# Minibinder variants against an endospore appendages core domain protein

The target was the endospore appendages core domain-containing protein from Paenibacillus.

Target sequence: MPCLCNNRGSFNDDICGTFMITAGNSLTVYAIDTSAPAIPPLPISGSVSVKASGGGHVDVTIRNSVGASIDTFTVPTGSTFTRTYGDIGFVALLNNTSSASGEYGLSLHY

Starting binder sequence: DELFFEYSKGGLEITSRIRILSSNEVEHELRVSFKGKTVEFTQTIKSDIYSVESIIRQIEKIVEFTVEAIQ

Nothing was measured in a lab: every structure and outcome here is a computed prediction.

## Mutant 1: F41M

Binder F41, on strand 4, rested against target L27, V29 and Y104. Set against the starting sequence, the F41M variant was a stronger predicted binder. Methionine kept those partners, while binder T42 and Q43 gained hydrogen bonds to target Y104 and V29, respectively. A flexible hydrophobic side chain may have let the strand settle better than a rigid ring did. This mutant became the parent sequence.

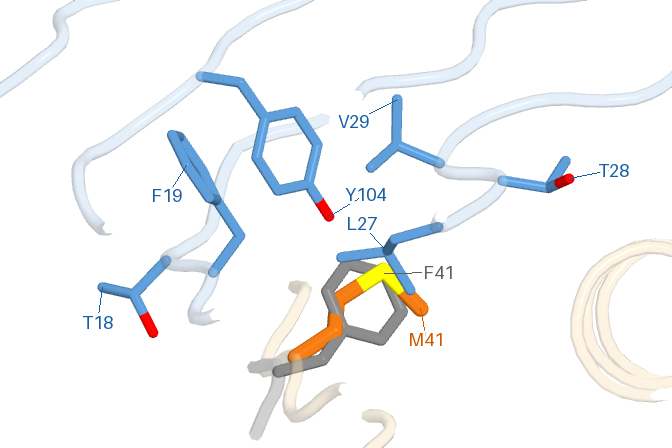
F41M near target L27, V29 and Y104, with the old side chain gray, the new one orange and target residues blue. Only one of the repeated predictions is pictured each time, with dashes for its possible hydrogen bonds; the text goes by what most predictions agree on, which may be fewer bonds.

## Mutant 2: A69L

Binder A69, on the helix, only grazed target S26. There was reason to expect that A69L weakened binding, and it was dropped. Leucine merely brushed target S26 and T28, while binder Q43 and T66 lost hydrogen bonds to the target backbone. The extra bulk may have nudged the helix out of place.

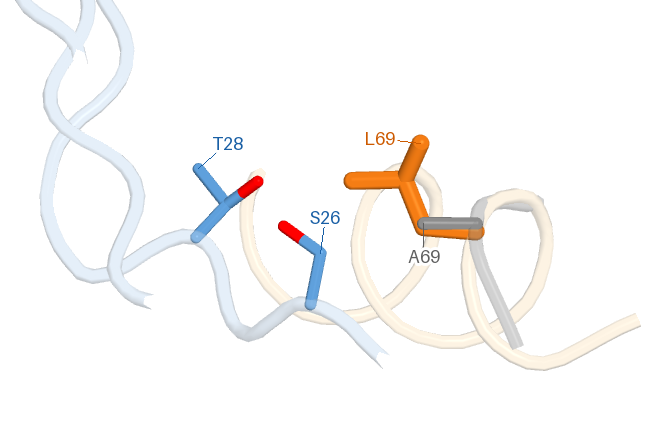
A69L beside target S26 and T28.

## Mutant 3: T42E

Binder T42 paired backbones with target T18 and made further hydrogen bonds to T18 and Y104. The model estimated that T42E left binding about unchanged, so the parent sequence stayed. Glutamate kept only the backbone pairing, which suggested that the other bonds were dispensable.

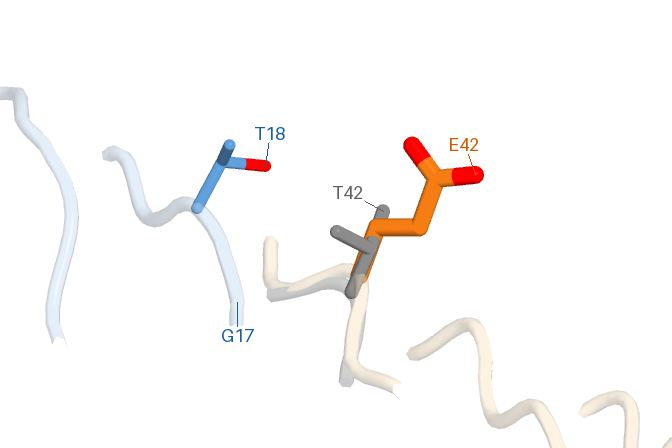
T42E beside target G17 and T18.

## Mutant 4: I49R

Binder I49, in the loop after strand 4, lay against target F11, P41 and Y110. With I49R, predicted binding stayed put, and the swap was not kept. Arginine lost target P41 but still reached F11 and Y110, its long aliphatic stem perhaps standing in for isoleucine.

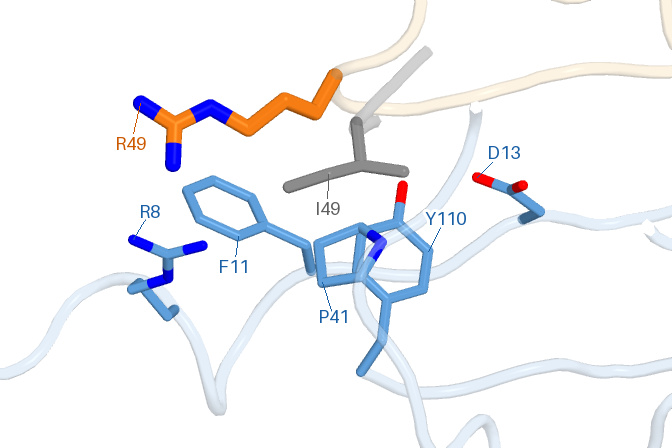
I49R near target F11, P41 and Y110.

## Mutant 5: E40Y

Binder E40 paired backbones with target M20 and leaned on that residue. Taken on its own, E40Y appeared neutral in the model and was set aside. Tyrosine reproduced both interactions, and its ring found no new partner.

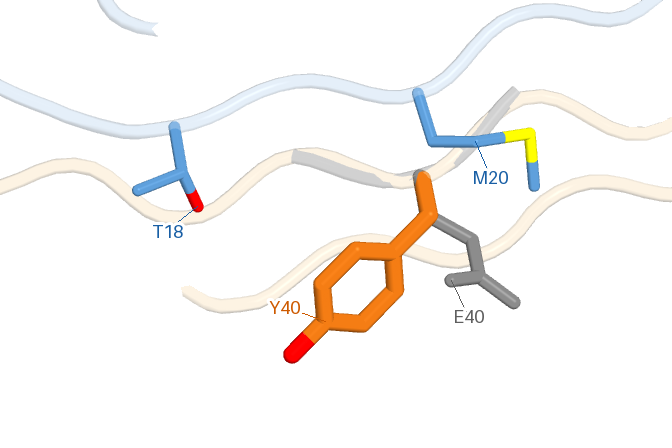
E40Y beside target T18 and M20.

## Mutant 6: T66N

Binder T66, on the helix, touched target L27 and hydrogen-bonded to the backbone of T28. The T66N variant gained predicted affinity and became the parent sequence. Asparagine kept the bond and shifted its packing to target T28, while binder K61 gained a hydrogen bond to target S35. A small amide may suit this strand edge, but some hydrophobic packing was lost elsewhere, and the contacts did not clearly explain the gain.

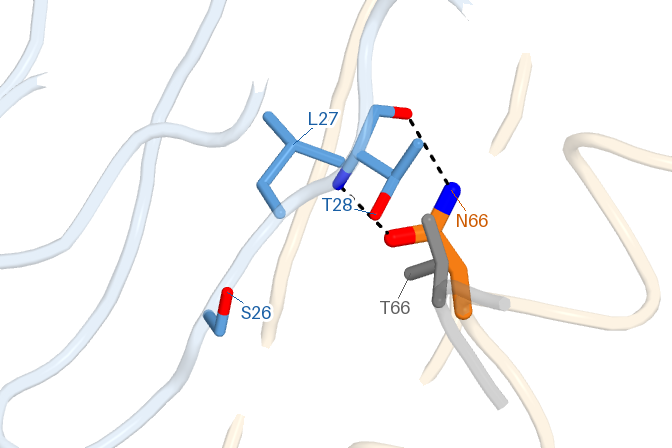
T66N beside target S26, L27 and T28.

## Mutant 7: K46A, R57W and Q58F

Binder K46 paired backbones with target D14. On the helix, R57 formed a salt bridge with target D33, and Q58 hydrogen-bonded to the backbone of target A31. Compared with the parent sequence, this variant was a weaker predicted binder and was dropped.

Alanine preserved the pairing, tryptophan lay against target D33 and A36, and phenylalanine met target I15 and Y30. Trading polar bonds for aromatic bulk may have been costly, even though binder K61 took over the salt bridge. No single swap could be blamed.

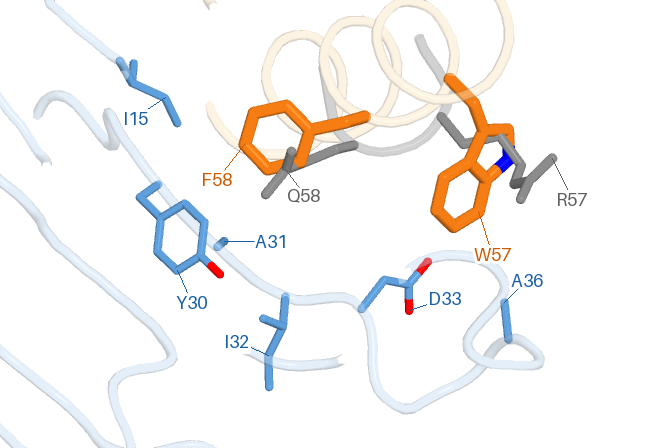
R57W and Q58F near target I15, Y30, A31, D33 and A36.

## Mutant 8: F65K

Binder F65 sat on target T28, A31 and F90. There was reason to expect that F65K made binding neither stronger nor weaker, and it was not adopted. Lysine still lay across target T28 and F90, so a long carbon chain seemed an adequate substitute for the ring.

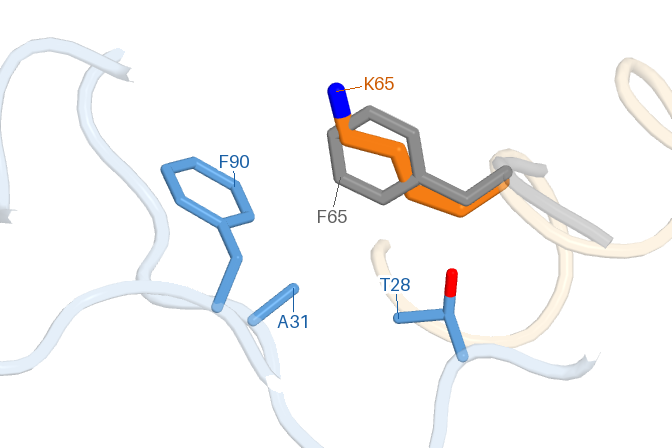
F65K near target T28, A31 and F90.

## Mutant 9: K61M

Binder K61 touched target D33 and hydrogen-bonded to S35. The model estimated no real change in binding from K61M, so lysine stayed. Methionine contacted target A31 and D33 without the hydrogen bond, suggesting that the charge was not essential.

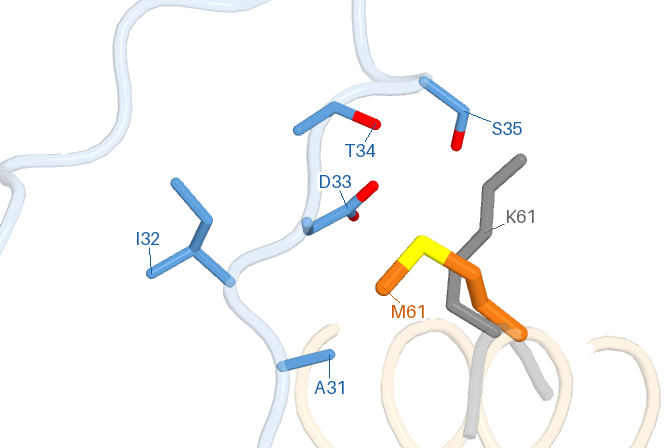
K61M near target A31, D33 and S35.

## Mutant 10: T38V

Binder T38 touched target M20 and bonded to T22 through its backbone. Predicted binding held steady with T38V, and the parent sequence was retained. Valine, similar in shape, kept those interactions and added packing on target T22. The threonine hydroxyl apparently contributed little.

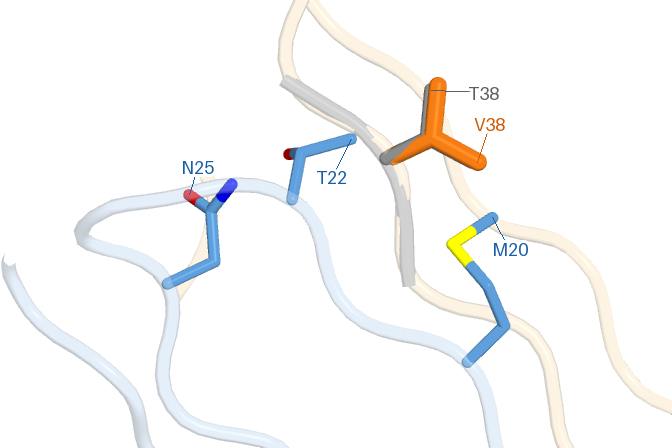
T38V beside target M20 and T22.

## Mutant 11: I49R

This swap was repeated with N66 now in the binder, where I49 still touched target F11, P41 and Y110. By itself, I49R appeared neutral in the model and was left out. Arginine retained all these partners, and the loss of hydrogen bonds from neighboring binder D48 and Y50 carried no evident net cost.

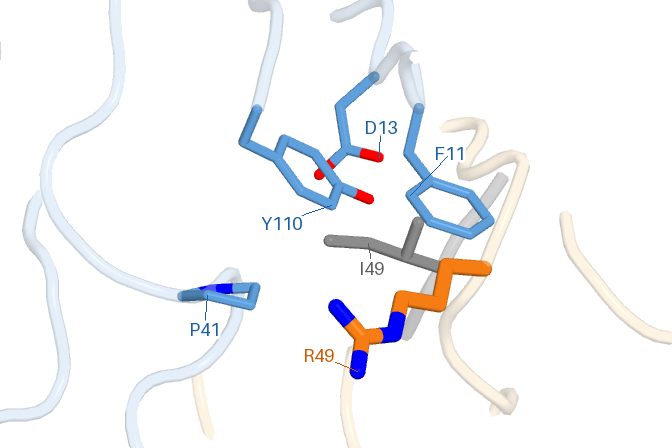
I49R near target F11, D13, P41 and Y110.

## Mutant 12: E40Q

Binder E40 was still paired with target M20 and resting on it. The E40Q variant kept its predicted affinity and was not carried forward. Glutamine made identical contacts, so the negative charge seemed unimportant.

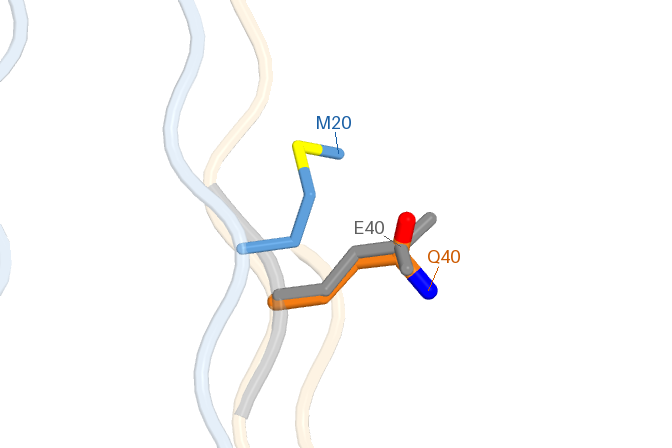
E40Q beside target M20.

## Mutant 13: V39E, T42S and I49V

Binder V39 lay on target I21 and L27, T42 bonded to target T18 and Y104, and I49 touched target F11, P41 and Y110. This variant was predicted to bind about as well as the parent sequence, which remained in place.

Serine and valine, both conservative swaps, preserved the old contacts. Glutamate kept its predecessor's packing and added a hydrogen bond to target N25, but binder T38 lost its backbone pairing with target T22. Gains and losses may have cancelled.

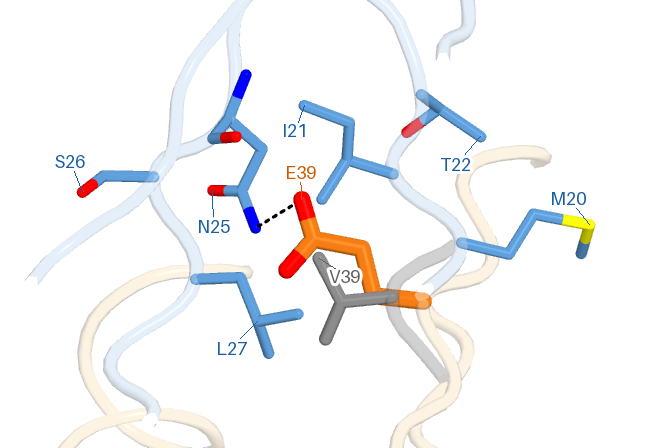
V39E near target I21, T22, N25 and L27.

## Mutant 14: E40Y

Binder E40, the partner of target M20, was swapped for tyrosine again, now with N66 present. E40Y was expected to make binding neither stronger nor weaker and was not kept. Its contacts with target M20 were unchanged, consistent with a position that works mainly through its backbone.

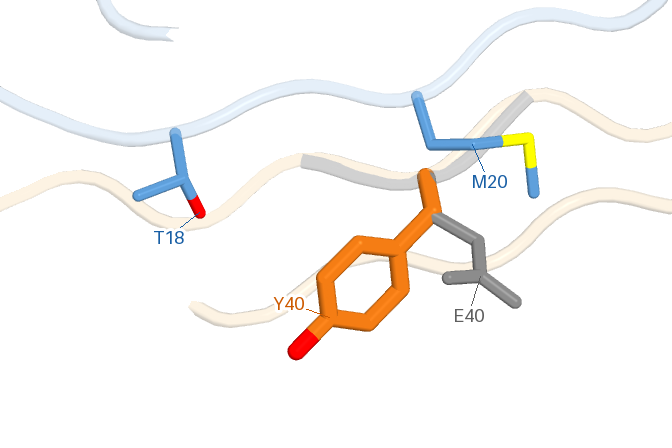
E40Y near target T18 and M20.

## Mutant 15: T38V, I49R and Y50L

Binder T38 met target M20 and T22, and I49 touched target F11, P41 and Y110. Binder Y50 lay against target P40 and Y110 and hydrogen-bonded to the backbone of P41. The model estimated that these swaps together boosted binding, and all three entered the parent sequence.

Valine again added packing on target T22. Arginine shifted toward target N12 and bonded to the backbone of Y110, while leucine settled against target I39, P40 and Y110. Binder S47 gained a hydrogen bond to target Y110, and binder S54 reached target I39, so the loop may have found a better seat. T38V and I49R had each been neutral alone, which pointed to Y50L or a joint effect, but Y50L was never tested separately.

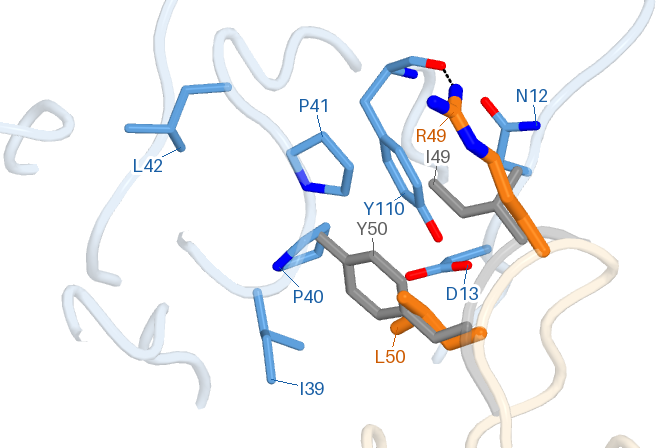
I49R and Y50L near target N12, I39, P40, P41 and Y110.

## Mutant 16: N66R

Binder N66 rested on target T28 and hydrogen-bonded to its backbone. With N66R, predicted binding fell sharply, and the swap was discarded. Arginine touched target L27 and T28 but bonded to the backbone of S26 instead, and binder M41 lost contact with target V29. The side chain was probably too long for a spot that had accommodated threonine and asparagine.

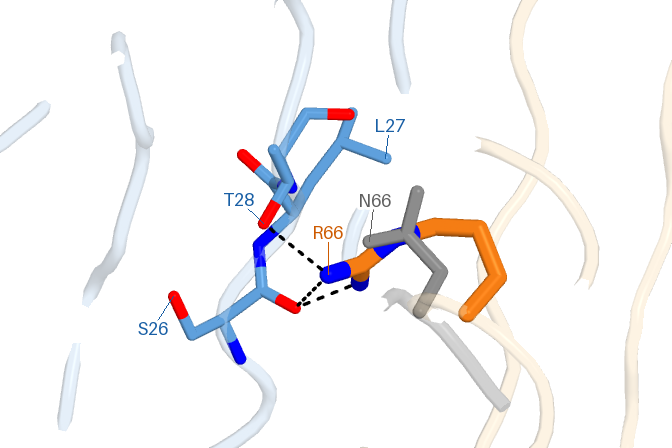
N66R beside target S26, L27 and T28.

## Mutant 17: Q43F

Binder Q43, on strand 4, lay in only light contact with target I15, C16, G17, V29 and Y104. Taken on its own, Q43F appeared to disfavor binding in the model and was dropped. The ring pressed against all those residues and T18, but neighboring binder T42 lost hydrogen bonds to target T18 and Y104. Since T42E had shed those bonds harmlessly, crowding of the paired strands was the likelier cause.

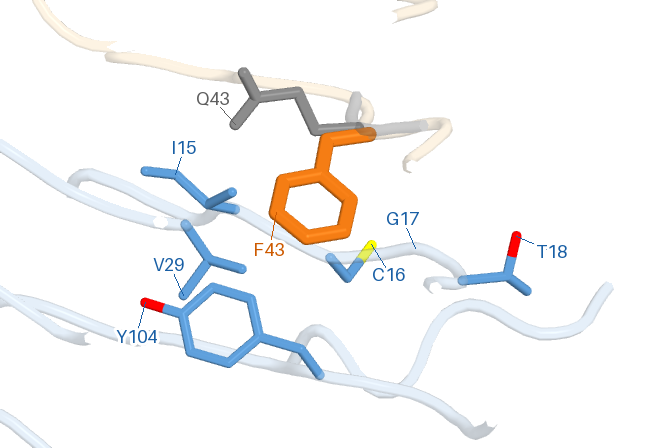
Q43F among target I15, C16, G17, T18, V29 and Y104.

## The best design and what the predictions favor

Mutant 15 was the best overall, carrying T38V, F41M, I49R, Y50L and T66N. It had a confidently modelled interface and was predicted to bind far better than the starting sequence.

Final binder sequence: DELFFEYSKGGLEITSRIRILSSNEVEHELRVSFKGKVVEMTQTIKSDRLSVESIIRQIEKIVEFNVEAIQ

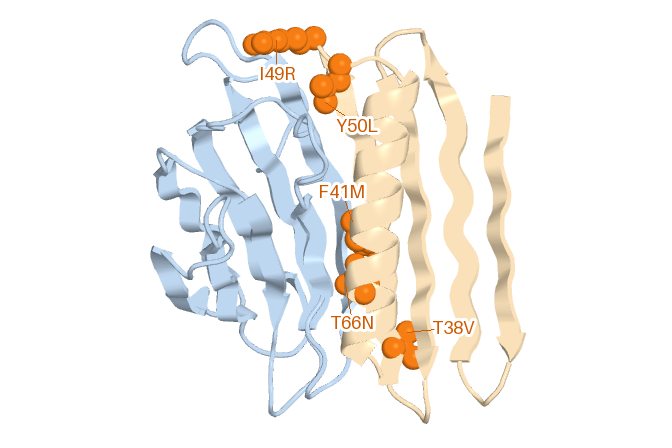
The final complex, with the target pale blue, the binder pale orange and side chains that differ from the start as orange spheres.

The predictions favored a binder strand running along the target's edge from N12 to T22, paired through the backbones of binder positions 38, 40, 42, 44, 46 and 48. Positions 38, 40 and 42 accepted different side chains. At binder position 41, facing target L27 and V29, flexible methionine was preferred to phenylalanine.

In the binder loop, the favored arrangement had R49 against target N12 and Y110 and hydrophobic L50 against target I39 and P40, though that gain was seen only alongside V38. On the helix, position 66 did best with a compact polar residue bonding to the backbone of target T28, asparagine ahead of threonine. Positions 61 and 65 tolerated long side chains with or without charge.

The predictions argued against added bulk in arginine at binder position 66 above all, and also in phenylalanine at 43 and leucine at 69. More tentatively, they favored keeping polar R57 and Q58 opposite target D33 and A31 over replacing them with aromatics.